# Refining a minibinder against a CDGSH iron-binding protein

The target is an iron-binding, CDGSH-type zinc finger domain-containing protein from Pseudomonadota.

Target sequence, possibly a single domain: MSEALVAQKGPYAVKVETGKRYTWCACGRSEGQPYCDGTHKTTDLRPVVYQAEKDTTVYFCGCKQTSTPPLCDGTHNTL

Starting minibinder, 87 residues: SSNLEKELRRYLAEIKRLIRELRKLSPEIADKVAELIAKALKGGIATDLVKFFLKNKDKMSDKEQAIVQEAMAITVMWFDAKDELDD

Computed backbone of the complex, before any changes:
Amino acid sequence: MSEALVAQKGPYAVKVETGKRYTWCACGRSEGQPYCDGTHKTTDLRPVVYQAEKDTTVYFCGCKQTSTPPLCDGTHNTL
Amino acid sequence: SSNLEKELRRYLAEIKRLIRELRKLSPEIADKVAELIAKALKGGIATDLVKFFLKNKDKMSDKEQAIVQEAMAITVMWFDAKDELDD
């Protein structure tokens, strides 16, 4: 079973547009966090597609331990 | 053809559309992004594309950034779907 790597302890703030899709790195291996770059292929983990429902700033999980992937839920505070 | 094959064709069409829109805004950025996407689709890895975006996003308008971000996402969706098809 593959374990996610902590990419950073806190979230990544990303400005999103309604209707656009974003692929969040769930494995922590991407060299371009928070975005998936395909490095998950060596793991059992897979990216999560986020489709924005409004123009806003979202907070993608950096620690990769969130209970609400791909979005931060504060879990990084307990690491 | 299978549903995965239709999905792959849809993703390629969306990538082509995004590149056309990006070229209307900046031909130079569009040409580089198209090159990096082609490399990613062939190799199944988008590291160079994503690093290019992060390194250069401050030189892009909000609209250009949105287009490139979605092109990055669809590129990954494509080669993940391709991998599933090849299984």
């Amino acid at each position: 079973m593959s374990e996610a790597l902590v990419a950073q302890k806190g979230p990544y703030a990303v400005k999103v547009e309604t209707g656009k899709r974003y692929t969040w790195c769930a494995c922590g291996r991407s060299e371009g966090q928070p975005y998936c770059d395909g490095t998950h292929k060596t793991t059992d983990l897979r990216p999560v597609v986020y489709q924005a429902e409004k123009d806003t700033t979202v907070y993608f999980c950096g620690c990769k331990q969130t209970s609400t992937p791909p979005l931060c839920d504060g879990t990084h505070n307990t690491l | 053809s299978s549903n995965l094959e239709k999905e792959l064709r849809r993703y390629l069409a969306e990538i082509k559309r995004l590149i056309r829109e990006l070229r209307k805004l900046s031909p130079e950025i569009a040409d580089k992004v198209a090159e990096l996407i082609a490399k990613a689709l062939k190799g199944g890895i988008a590291t160079d594309l994503v690093k290019f975006f992060l390194k250069n996003k401050d030189k892009m308008s909000d609209k250009e950034q949105a287009i490139v971000q979605e092109a990055m996402a669809i590129t990954v969706m494509w080669f993940d779907a391709k991998d599933e098809l090849d299984d």

The site spans the target's strand residues Lys20 to Thr23, a loop carrying Glu31, Tyr35 and Asp37, and a helical turn from Thr39 to Lys41. The binder meets it mainly through helices 3 and 4 and the loop before helix 3. All structures and outcomes here are computed predictions, not laboratory measurements.

Each candidate is made from, and compared with, the current lead, initially the starting design. Residues belong to the binder unless identified as the target's.

## Candidate 1

With L54M, I74E and F79K, the modelled interface deteriorates sharply. In the lead, Leu54 rests on target Gly32 and Tyr35, Ile74 on target Arg21, and Phe79 on target Gly38 and Lys41. The candidate cannot be placed reliably. Putting charges at two hydrophobic contact positions is a plausible cause.

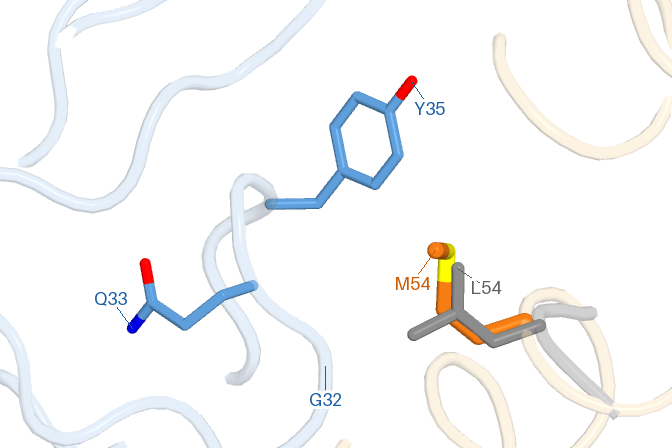
L54M is shown with the old side chain in gray, the new in orange, and target Gly32, Gln33 and Tyr35 in blue. The close-ups each come from a single predicted structure, whose polar contacts are dashed; some don't hold up in repeat predictions, and the text doesn't count them.

## Candidate 2

K51I, K63E and M72S are disfavored by the calculation. Ile51 still touches target Glu31 but cannot form lysine's salt bridge, and Ser72 loses methionine's packing on target Tyr35. Position 63 has no steady contact either way, although neighboring Asp62 loses its salt bridge to target Lys15. New packing of Gln69 on target Tyr35 apparently cannot compensate.

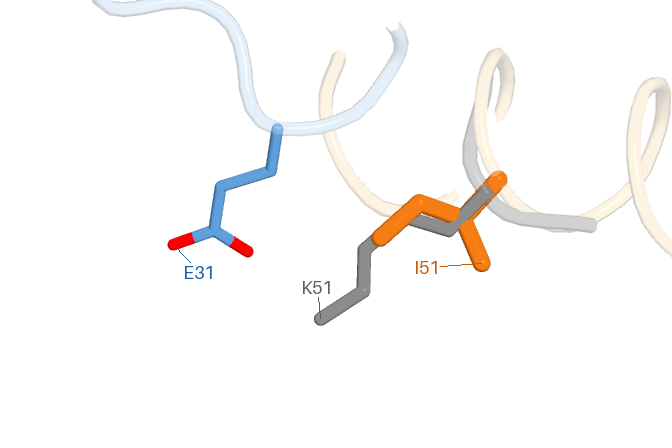
K51I is shown beside target Glu31.

## Candidate 3

The pair L54V and E70I is strongly disfavored, and no dependable binding arrangement emerges. Valine shortens the helix 3 side chain that reaches target Gly32 and Tyr35. On helix 4, isoleucine removes the charge that pairs Glu70 with target Lys20 and Arg21. Either loss could be responsible.

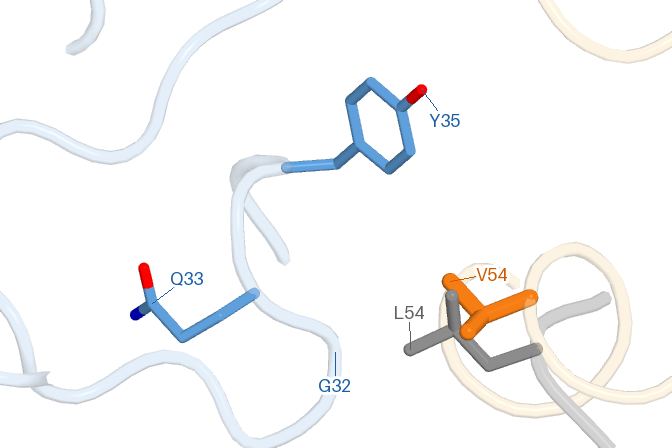
L54V appears with target Gly32, Gln33 and Tyr35.

## Candidate 4

After E70L and D83L, the modelled interface deteriorates greatly, leaving the binder's placement uncertain. Both acids form salt bridges in the lead, Glu70 with target Lys20 and Arg21, and Asp83 with target Lys41. Leucine can lie along a lysine's carbon chain but cannot balance its charge, which may explain the result.

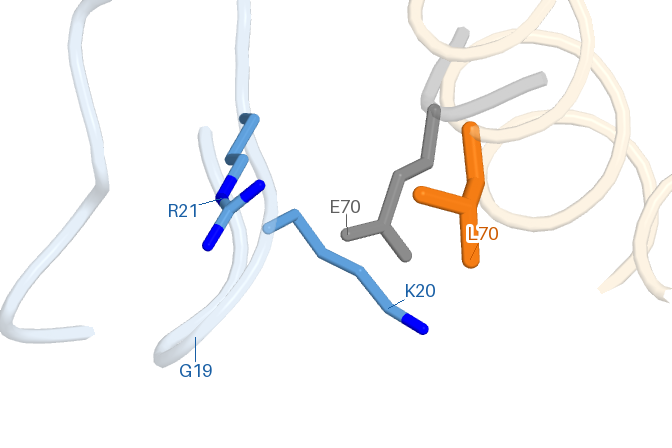
E70L is drawn near target Gly19, Lys20 and Arg21.

## Candidate 5

T47N, Q69L and M77Q are heavily disfavored. In the lead, Thr47 hydrogen-bonds to target Asp37, Gln69 does so to target Tyr35, and Met77 lies across target Arg21, Thr23 and Val49. Leucine's side chain cannot hydrogen-bond, and glutamine makes a packing position polar, but there is no reliable complex to show what matters.

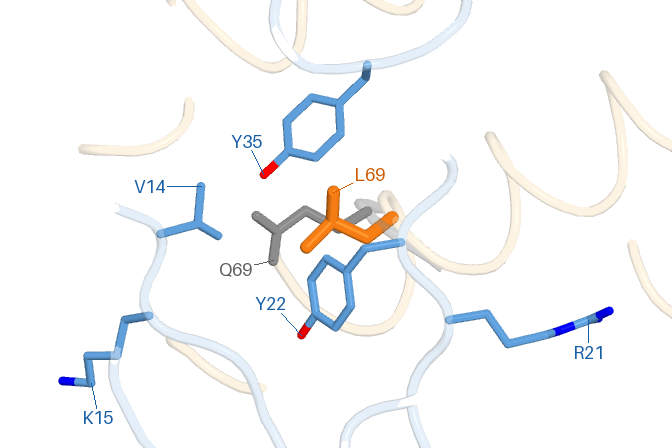
Q69L is shown among target Val14, Lys15, Arg21, Tyr22 and Tyr35.

## Candidate 6

With I45R and F53A, the modelled interface deteriorates. Arg45, in the loop, keeps isoleucine's packing on target Gly38 and Thr39 and adds a hydrogen bond to that glycine's backbone. Gln69 and Ala73 also gain contacts. Ala53, however, no longer reaches target Tyr35, and losing that aromatic pairing may outweigh the gains.

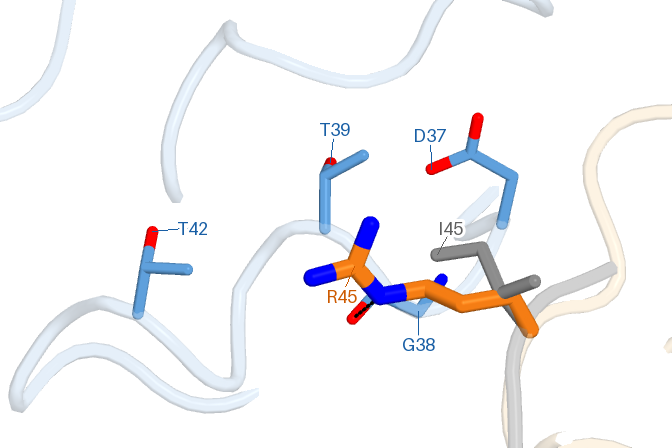
I45R appears beside target Asp37, Gly38, Thr39 and Thr42.

## Candidate 7

Together, A46M and F53V are strongly disfavored by the calculation, which finds no convincing fit. Ala46 sits close enough to target Asp37 for their backbones to hydrogen-bond, so methionine may be too bulky there. Valine also removes the ring that meets target Tyr35.

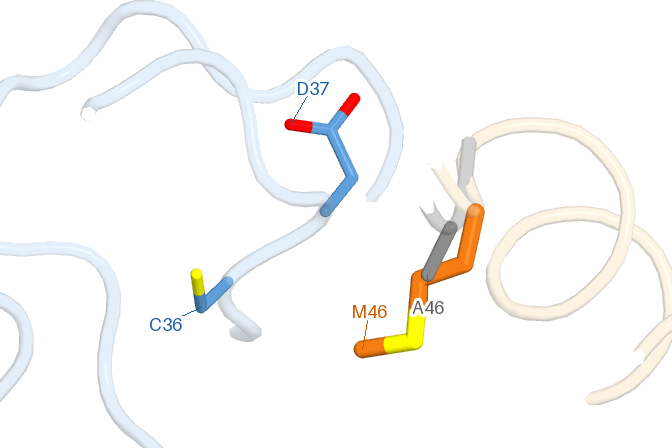
A46M is drawn with target Cys36 and Asp37.

## Candidate 8

F53D and F79I make the modelled interface deteriorate. Where the phenylalanines pack against the target, Asp53 only grazes its Tyr35 and Ile79 its Lys41. Val50 and Leu54 also lose contact with target Tyr35, suggesting that the hydrophobic cluster on helix 3 loosens, despite added contacts from helix 4.

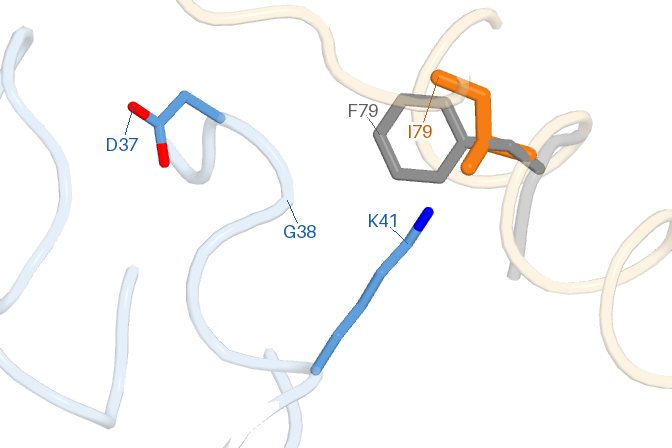
F79I is shown near target Asp37, Gly38 and Lys41.

## Candidate 9

The combination of E14W, F53Y and Q69F is sharply disfavored, and its contacts cannot be trusted. Tryptophan removes the helix 1 acid that pairs with target Arg21. The other replacements enlarge side chains already touching target Tyr35, so crowding is another possible cause.

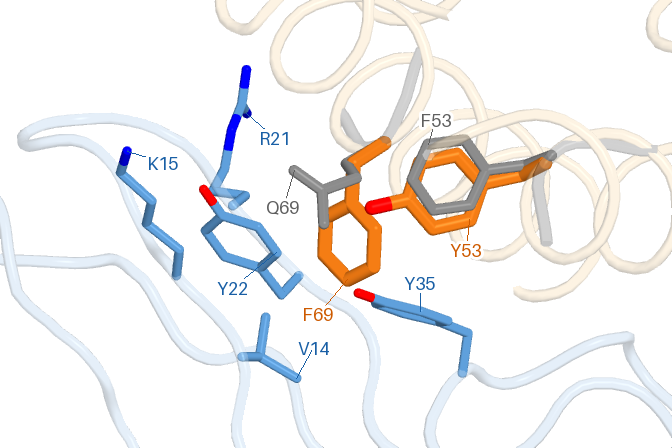
Q69F and F53Y are laid onto the earlier design's pose, near target residues including Tyr22 and Tyr35.

## Candidate 10

Given K6E, I45T and K63E, the modelled interface deteriorates. Positions 6 and 63 have no steady target partner before or after. Ile45 covers target Gly38 and Thr39, whereas the smaller, polar Thr45 merely brushes target Asp37. Lost packing is a likely contributor, though the charge reversals could act at a distance.

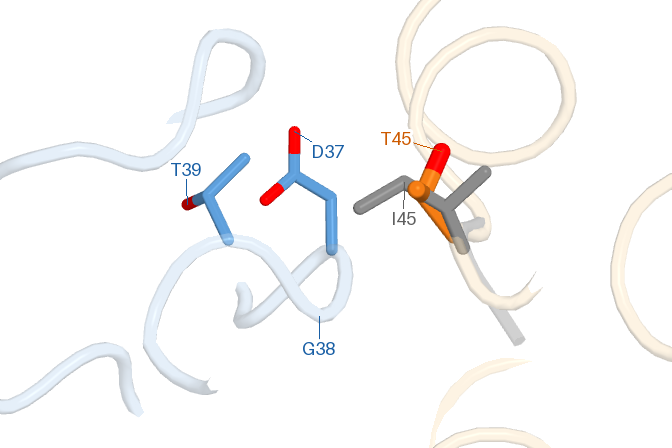
I45T appears with target Asp37, Gly38 and Thr39.

## Candidate 11

K63M with E70R is strongly disfavored and yields no credible complex. Lys63 has no steady contact in the lead, which points suspicion at position 70. Arginine there would bring a positive charge toward target Lys20 and Arg21, probably turning attraction into repulsion.

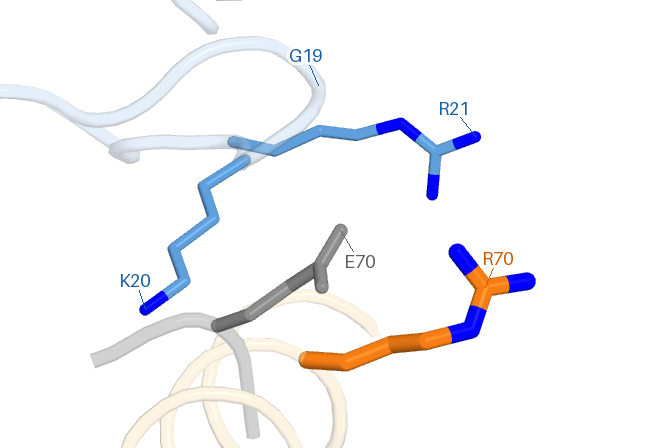
E70R is shown beside target Gly19, Lys20 and Arg21.

## Candidate 12

E64Q, Q69T and E70N are disfavored. Position 64 stays out of steady contact. Thr69 packs against target Tyr22 and Tyr35 but lacks glutamine's hydrogen bond. Asn70 hydrogen-bonds to target Arg21 and still touches target Lys20, but the salt bridges are gone. Neutral hydrogen bonds may be an incomplete substitute for charge pairing.

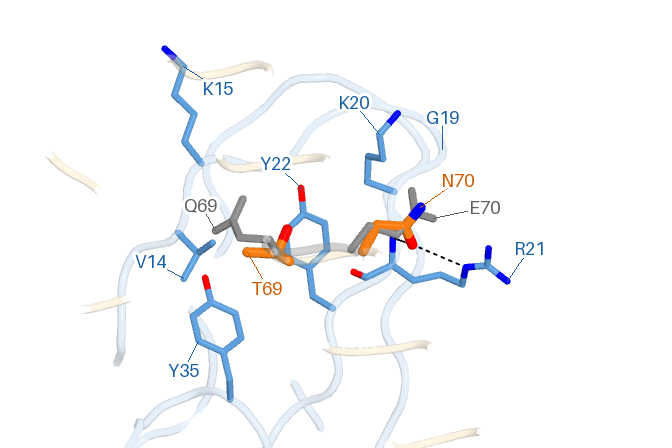
Q69T and E70N are drawn with target residues including Lys20, Arg21, Tyr22 and Tyr35.

## Candidate 13

With D58N and Q69A, the modelled interface improves, and this candidate becomes the current lead. Position 58 makes no steady contact in either form. Ala69 still touches target Tyr22 but gives up the hydrogen bond to target Tyr35.

Nearby, Asp62 gains packing on target Lys15, and Ala66 on target Lys20. Glu70 trades its salt bridge with target Lys20 for a hydrogen bond to the backbone of target Arg21. Small, helix-friendly alanine may let helix 4 settle against the strands, although its effect is not separated from that of D58N.

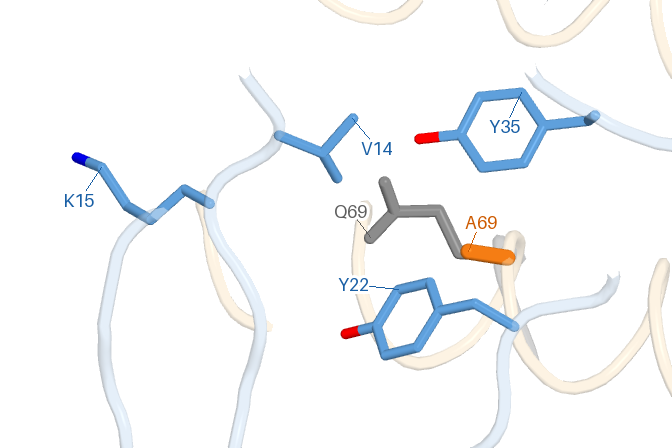
Q69A is shown among target Val14, Lys15, Tyr22 and Tyr35.

## Candidate 14

Added to the new lead, T47N and E70K are heavily disfavored, and the binder has no clear placement. Asparagine may disturb the fit of Thr47 against target Glu31 and Asp37. Lysine, like arginine earlier, reverses the charge facing target Arg21 and would be expected to repel it.

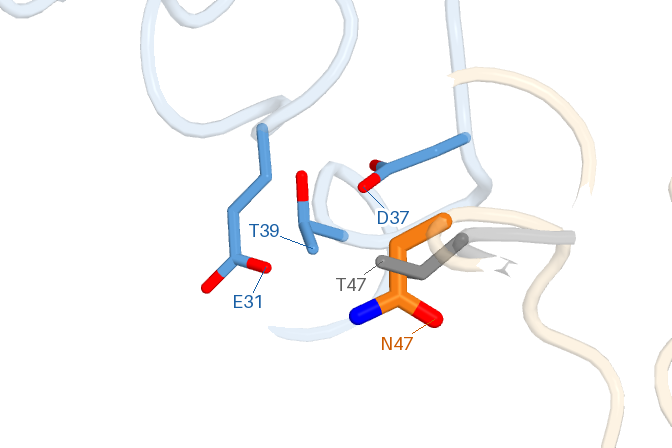
T47N appears near target Glu31, Asp37 and Thr39.

## Candidate 15

Under K51R, A73Y and D80L, the modelled interface deteriorates severely, with no reliable arrangement left to inspect. Ala73 lies against target Tyr22 and Thr23, where tyrosine may not fit. Leucine cannot reproduce the hydrogen bond from Asp80 to target His40, while arginine at least retains the charge that pairs Lys51 with target Glu31.

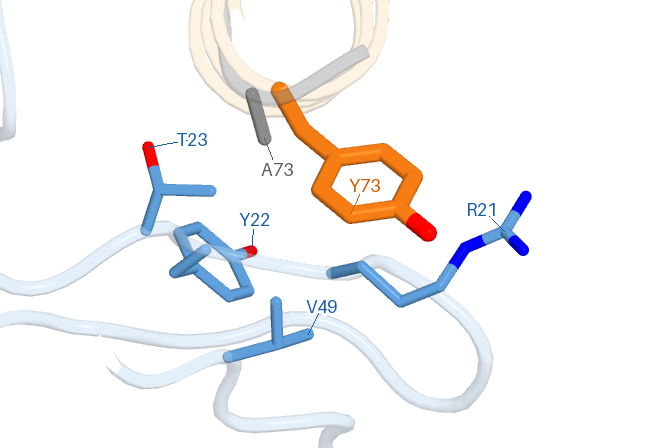
A73Y is drawn with target Arg21, Tyr22, Thr23 and Val49.

## Candidate 16

I45T and F79I are disfavored by the calculation. Both original side chains pack against target Gly38. Their replacements make only glancing contact, Thr45 with target Asp37 and Ile79 with target Lys41. Val76 gains contact with target Asp37, while Met77 loses target Arg21. This end of the site seems to prefer fuller hydrophobic cover.

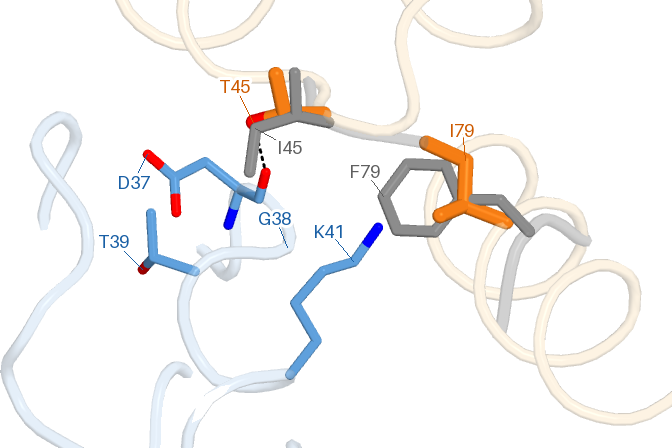
I45T and F79I are shown beside target Asp37, Gly38, Thr39 and Lys41.

## Candidate 17

I45Q, A46I and M77Q are strongly disfavored, and how the proteins would meet is unresolved. Branched isoleucine may obstruct the close approach of position 46 to target Asp37. The glutamines also put polar groups where Ile45 covers target Gly38 and Thr39, and where Met77 covers target Arg21 and Val49.

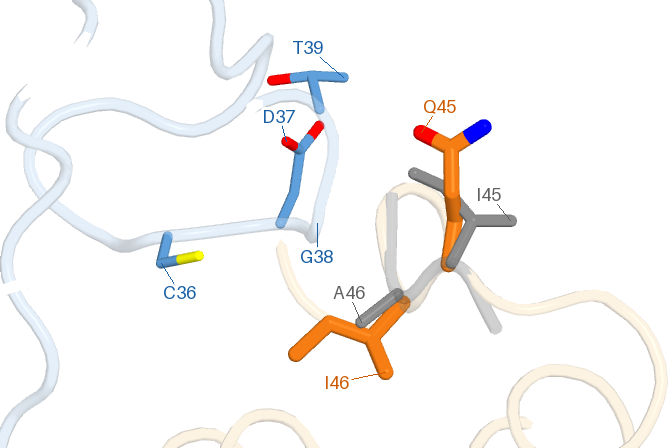
I45Q and A46I appear with target Cys36, Asp37, Gly38 and Thr39.

## Candidate 18

S2L, N3Y and R17A are favored by the calculation, and all three pass into the current lead. They lie on helix 1, without steady target contacts before or after, so the contacts do not explain the improvement. An effect on the binder's own fold is one possibility.

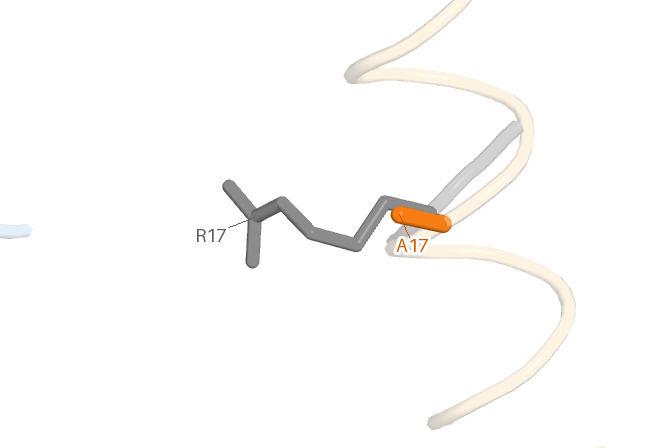
R17A is shown with no target residue close enough to draw.

## Candidate 19

With I45L, F53Y and E70N, the modelled interface deteriorates sharply. Leu45 and Tyr53 keep their predecessors' packing partners. Asn70 retains packing and the hydrogen bond to the backbone of target Arg21, but loses the salt bridge. That arginine gains contact with Ala73 and loses Met77. The missing charge plausibly contributes, though the contacts do not fully explain so large a decline.

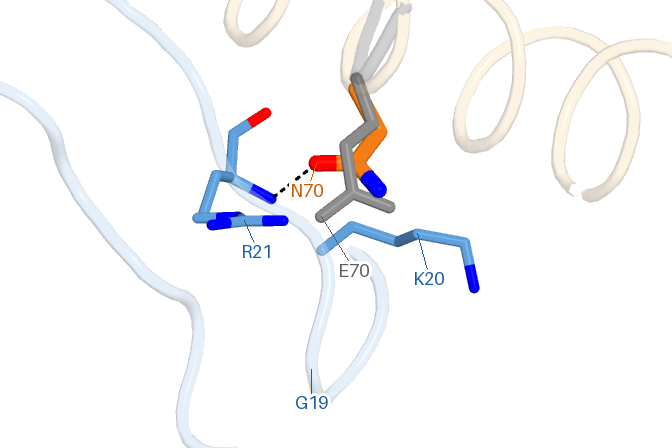
E70N is drawn beside target Gly19, Lys20 and Arg21.

## What this target wants from a binder

The best design overall is candidate 18, carrying S2L, N3Y, R17A, D58N and Q69A. Its interface is confidently predicted and is strongly favored over the starting one.

Final sequence: SLYLEKELRRYLAEIKALIRELRKLSPEIADKVAELIAKALKGGIATDLVKFFLKNKNKMSDKEQAIVAEAMAITVMWFDAKDELDD

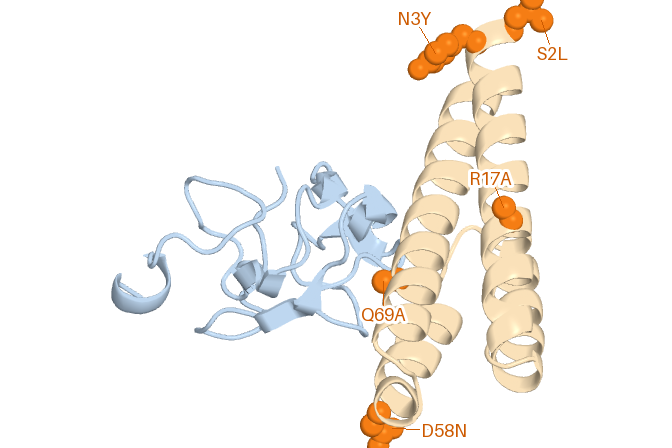
The final complex shows the target in pale blue and the binder in pale orange, with side chains that differ from the start as orange spheres.

Because replacements come in groups, preferences at single positions are inferences. The predictions favor hydrophobic cover around target Tyr35, supplied by Val50, Phe53, Leu54 and Met72. They also favor substantial nonpolar side chains at Ile45 and Phe79, over target Gly38, and at Met77, against the strands. Where the binder's helices approach closely, at positions 46, 69 and 73, they favor alanine.

Among charged positions, the clearest predicted preference is for glutamate at 70, facing target Arg21: every candidate with a hydrophobic, neutral polar or positive residue there is disfavored. The final model also pairs Glu14 with target Arg21, Lys51 with target Glu31, Asp62 with target Lys15, Lys63 with target Glu17, and Asp83 with target Lys41. Thr47 and Asp80 add hydrogen bonds to target Asp37 and His40, respectively.

The predictions argue against removing the acids that face the target's basic residues, enlarging the close-fitting alanines, or making the hydrophobic contacts smaller or more polar.